Designing a minibinder against a CPXCG motif-containing cysteine-rich protein from Cobetia

The starting design was an 85-residue helical minibinder that rested its first two helices on a CPXCG motif-containing cysteine-rich protein from an unclassified Cobetia. Every structure and binding outcome here is a computed prediction, with no affinity measurements behind it.

Target: MEDKQERAVNEALHEAEINCPYCDTPFTVFLDLDEGSLTNIIDCERCCQPIQVRQQVDPVSGELEGLDIGQDDDVL

Starting design: SRFEILRILRALYRAFLEIARRVGVSRRRANYYWQQIARRLFRAGERGGREAIIREFIREASRQFGVSEAEAERYARRELARLAQ

Modelled complex:
């Protein structure tokens, strides 16, 4: 049975799987696409190193256009 | 459902940011803290549903920002009420 909230993707966090650029472990991050394009710092759950997660969001459609992953000192 | 958990998490994220603003924590710092707990909130939803997510949120927001659990709950319930329309 379909959930009532299917009408608005941006009403929910966007779920994405990434690989830690330090230890290569896969884990899930949750993105708020309503915030537009930005970079967050997320600690790896396995090795605890800080990961840059840059989301690129189309300002017109609100859709995720790109997701870049890097180490803390990378220039994304 | 998974989608419903993610809807609840977004509402609580908005509550988290509003509490941060009230207590003078920058948005960048609030986002850093949010990312540290978001997976735990998601797992709480998988195990115990909506109320488990809310309970864990209240505990973490109170701990992170030094507000009472009652105050944290007020912000959470306000954002969740907007979700229910």

Helix 1 lay along the target's E11, A12 and L13 and reached the acidic D32, D34 and E35. Helix 2 crossed the target's strands at F30 and I41 to D43, extending to E45 in a loop. Each variant made a single change to the reference, meaning the best design so far.

The first variant changed Q to R at position 36, in helix 2, where the glutamine packed against the target's D43. Predicted binding was about the same. Despite the acid nearby, the arginine found no steady partner, although the binder's R39 gained a hydrogen bond to the backbone of target T28. The change was not kept.

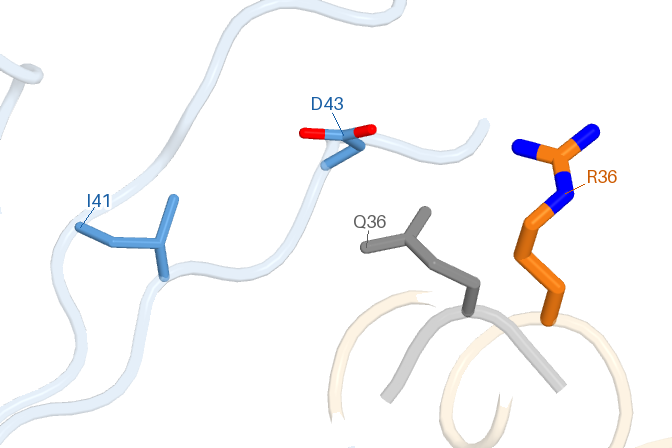
Q to R at position 36 near target I41 and D43, with the old side chain gray, the new one orange and target residues blue, as in all close-ups. Dashes in these pictures mark polar contacts in a single prediction; the description keeps to bonds found in a majority of the models.

Next came R to Y at position 39, also in helix 2, replacing a salt bridge to target E45. This was predicted to be tolerated, with no gain. The tyrosine packed on target F30 and the binder's R14 picked up a salt bridge to D34, which together may have offset the loss. The reference stayed.

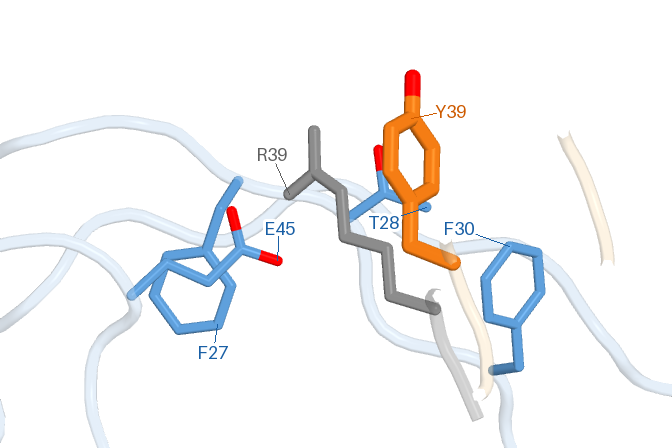
R to Y at position 39, with target F27, T28, F30 and E45.

In helix 1, R to Y at position 10 replaced an arginine that hydrogen-bonded to the target's N10 backbone, packed along E11 to L13, and formed salt bridges with D32 and D34. Predicted binding hardly moved, and the arginine stayed. Tyrosine preserved much of the packing and hydrogen-bonded to both aspartates, apparently an adequate substitute.

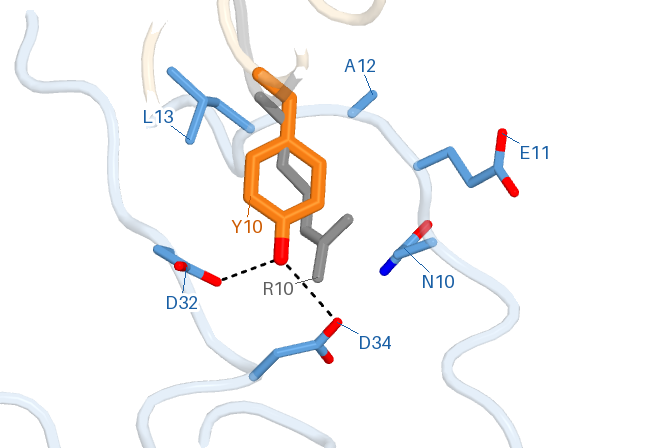
R to Y at position 10, with target N10 to L13, D32 and D34.

E to W at position 4 altered a helix 1 residue with no steady target contact. It was predicted to leave binding essentially unchanged and was dropped. The tryptophan did not engage the target either.

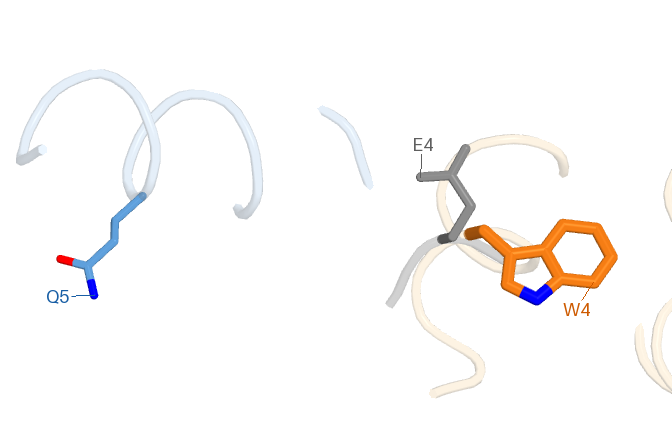
E to W at position 4, with target Q5.

L to Y at position 6 replaced a helix 1 leucine that packed on target F30 and made a backbone-to-backbone hydrogen bond with L13. This variant was predicted to bind more weakly and was rejected. Its placement on the target was too uncertain to read contacts from, but an aromatic ring may be too bulky where the backbones approach so closely.

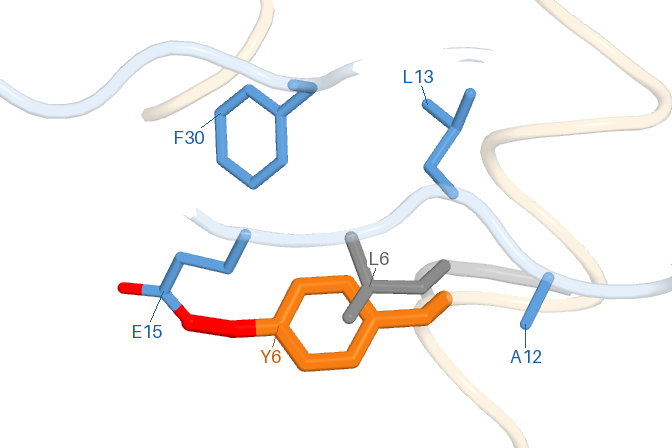
L to Y at position 6, with target A12, L13, E15 and F30.

R to K at position 10 revisited the arginine bridging target D32 and D34. The change was predicted to strengthen binding and became part of the reference. Lysine retained those salt bridges, the bond to the N10 backbone and the packing on A12 and L13, while the binder's N31 gained a hydrogen bond to target N40. Its smaller charged tip may fit here better than either arginine or tyrosine.

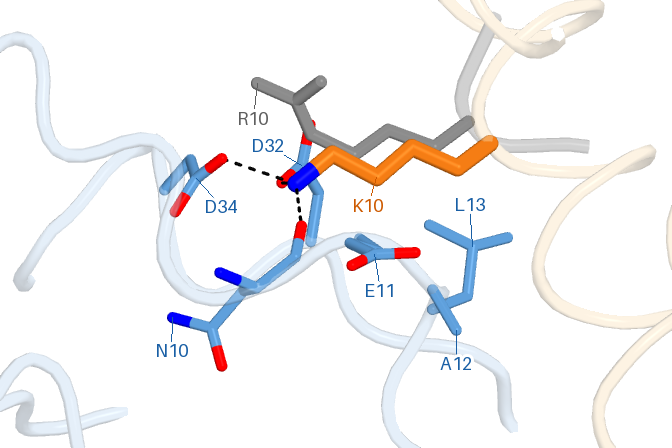
R to K at position 10, with target N10 to L13, D32 and D34.

In helix 2, Y to R at position 32 replaced a tyrosine that packed against and hydrogen-bonded to target D43. Predicted binding was stronger, so this change joined K10 in the reference. The arginine formed a salt bridge with D43 and packed on I41. That probably suits a strand offering a hydrophobic side chain beside an acid, since arginine has both an aliphatic stem and a charged end.

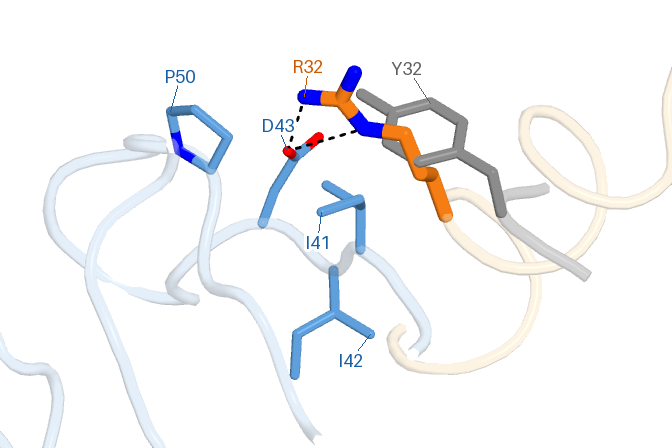
Y to R at position 32, with target I41, I42, D43 and P50.

One turn along, Q to R at position 35 replaced a glutamine that hydrogen-bonded to the target's F30 backbone and packed on I42. This was predicted to be severely damaging and was discarded. The arginine made the same contacts, so they do not explain the drop. Possibly the site poorly accommodates a longer, charged side chain with no acid to pair with.

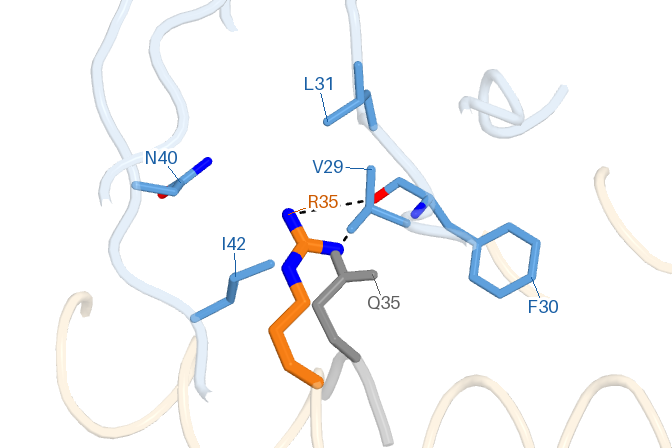
Q to R at position 35, with target V29, F30, L31, N40 and I42.

R to Y at position 39 was then tried with K10 and R32 present, where the arginine packed on target F30 as well as pairing with E45. This time the change was predicted to weaken binding, and it was not kept. Tyrosine held only F30. The binder's L6 also lost its packing on E15, and Q35 its bond to the F30 backbone. With arginine already touching F30, the ring perhaps had nothing new to offer in exchange for the salt bridge.

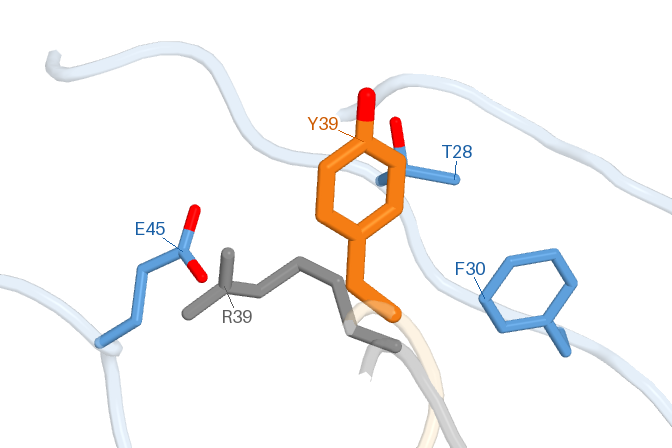
R to Y at position 39, with target T28, F30 and E45.

N to D at position 31, in helix 2, replaced the asparagine hydrogen-bonded to target N40. Predicted binding was similar, and the reference stood. The aspartate only grazed N40, and the binder's Y13 lost contact with E35, suggesting that these interactions alone were not decisive.

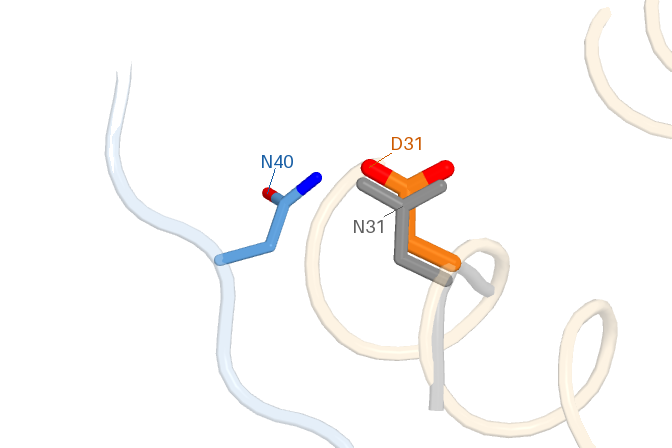
N to D at position 31, with target N40.

F to Y at position 57 added a hydroxyl to a helix 3 residue that had no steady contact with the target. The variant was predicted to bind more tightly and became the reference. The tyrosine also stayed off the target, but the binder's R27 gained a hydrogen bond to N40, N31 packed on N40, and R32 packed on D43. The effect was presumably indirect, perhaps through a small adjustment of helix 2.

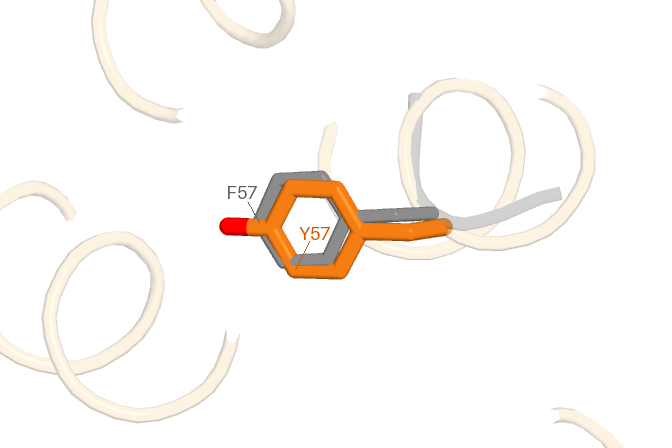
F to Y at position 57, with no target residue close enough to draw.

R to W at position 32 replaced the arginine that packed on target I41 and paired with D43. Predicted binding was much weaker, so arginine remained. Tryptophan lay against D43 without a salt bridge or the I41 packing, and the binder's Y13 and N31 lost their hold on E35 and N40. A bulky neutral ring seems a poor match for this acid.

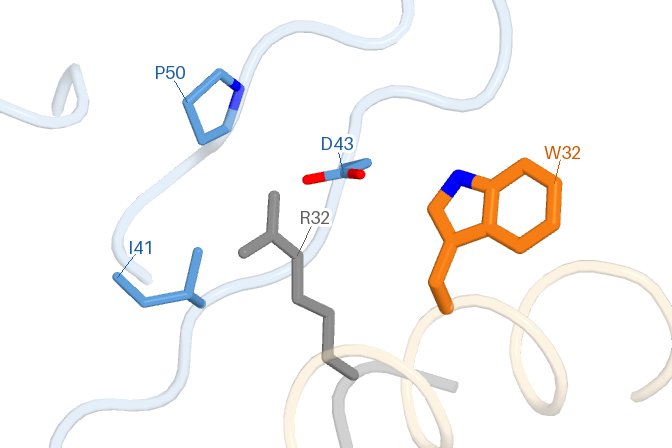
R to W at position 32, with target I41, D43 and P50.

N to E at position 31 replaced an asparagine now packing on target N40. The change was predicted to be damaging and was rejected. Glutamate still packed on N40 but brought its negative charge close to target E35. Its extra reach could explain why it met repulsion that the shorter aspartate had apparently escaped.

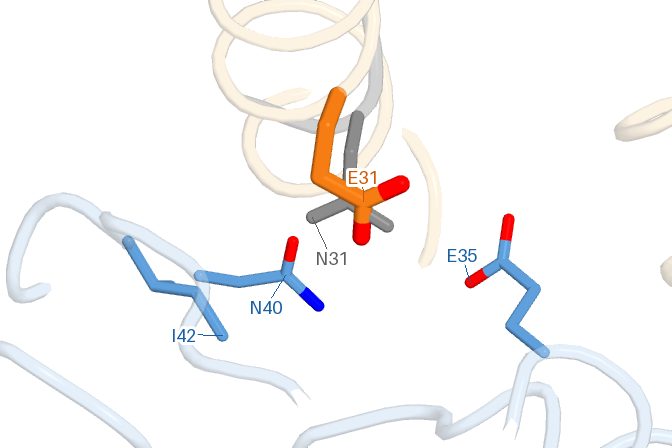
N to E at position 31, with target E35, N40 and I42.

R to E at position 39 reversed the charge of the residue touching target F30 and E45. This was predicted to weaken binding greatly and was discarded. The glutamate scarcely reached F30 and had no contact with E45. The binder's Y13 lost E35 and R27 lost N40, while new links from R14 to D32 and N31 to N40 did not compensate. Neutral tyrosine had cost less, so an acid facing this acidic surface was probably an added penalty.

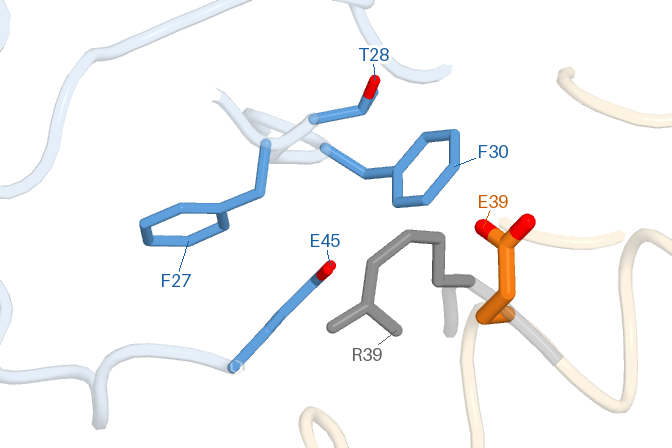
R to E at position 39, with target F27, T28, F30 and E45.

L to N at position 6 replaced the leucine that bonded to the target's L13 backbone and by now packed on both E15 and F30. It was predicted to be tolerated, without enough benefit to be kept. Asparagine preserved the backbone bond, packed on L13 and E15, and traded the F30 contact for a hydrogen bond to E15. The binder's F42 also reached E15. Taken with the tyrosine result, size seems to matter more here than hydrophobicity.

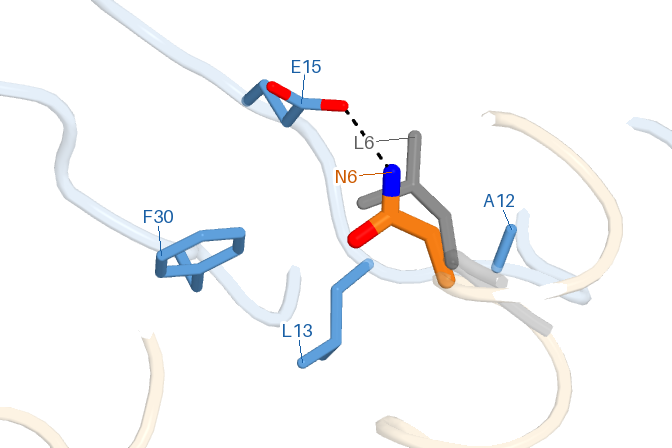
L to N at position 6, with target A12, L13, E15 and F30.

L to M at position 9 altered a helix 1 residue packing on target L13 and F30. Predicted binding stayed level, and leucine was retained. Methionine covered the same residues, as expected of a similarly sized hydrophobic side chain.

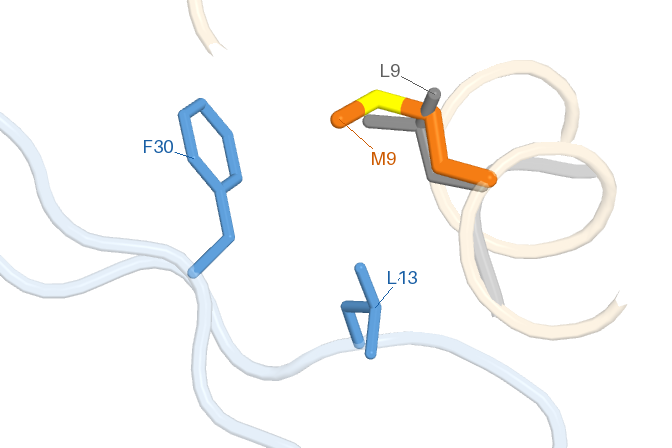
L to M at position 9, with target L13 and F30.

R to Y at position 32 restored the original residue in place of the arginine contacting target I41 and D43. The variant was predicted to bind far more weakly and was rejected. Tyrosine packed on I41 but lost D43. The binder's R2 gained packing on E15, but R27 and N31 let go of N40, and Q36 lost a hydrogen bond to D43. As with tryptophan, losing the salt bridge seems to have unsettled other contacts.

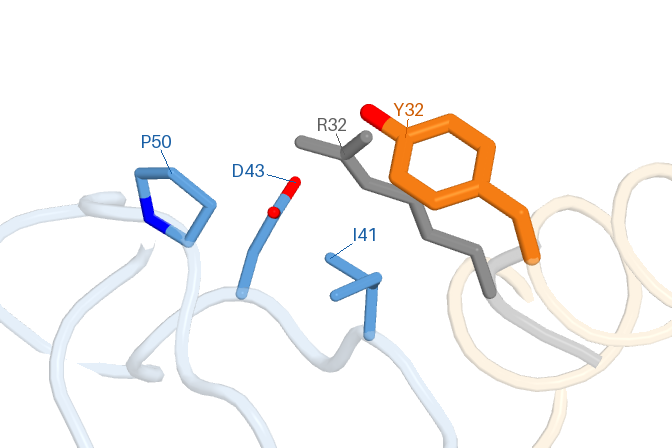
R to Y at position 32, with target I41, D43 and P50.

The best design therefore carried R to K at position 10, Y to R at position 32 and F to Y at position 57. It was predicted to bind far more tightly than the starting design, with a confidently modelled interface.

Final design: SRFEILRILKALYRAFLEIARRVGVSRRRANRYWQQIARRLFRAGERGGREAIIREYIREASRQFGVSEAEAERYARRELARLAQ

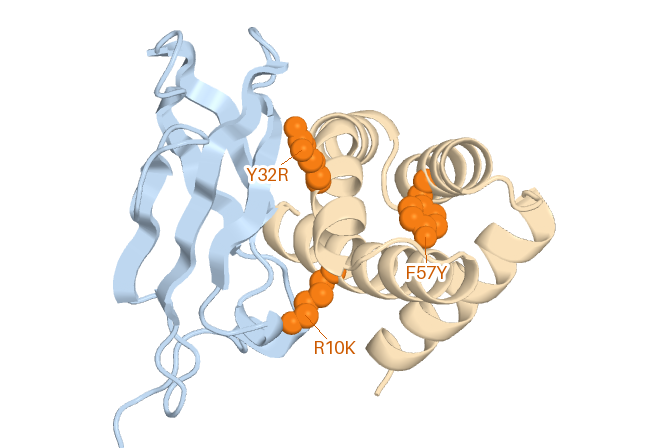
The final complex, with the target pale blue, the binder pale orange and the side chains that differ from the start as orange spheres.

For this target, the predictions favor well-placed positive charges around a hydrophobic patch. On the binder, that means lysine at position 10 for target D32 and D34, arginine at 32 for I41 and D43, and arginine at 39 for F30 and E45. The binder's R2, R7, R14 and R27 supplied further salt bridges but were never varied. Near target L13 and F30, the models favor leucine or asparagine at position 6, leucine or methionine at 9, and glutamine at 35. They also prefer tyrosine at 57, away from the interface.

The predictions argue against aromatic rings at positions 6 and 32, glutamate at 31 or 39, and tyrosine at 39 once K10 and R32 are present. They do not reward positive charge everywhere, either: arginine brought no predicted gain at position 36 and a large predicted loss at 35.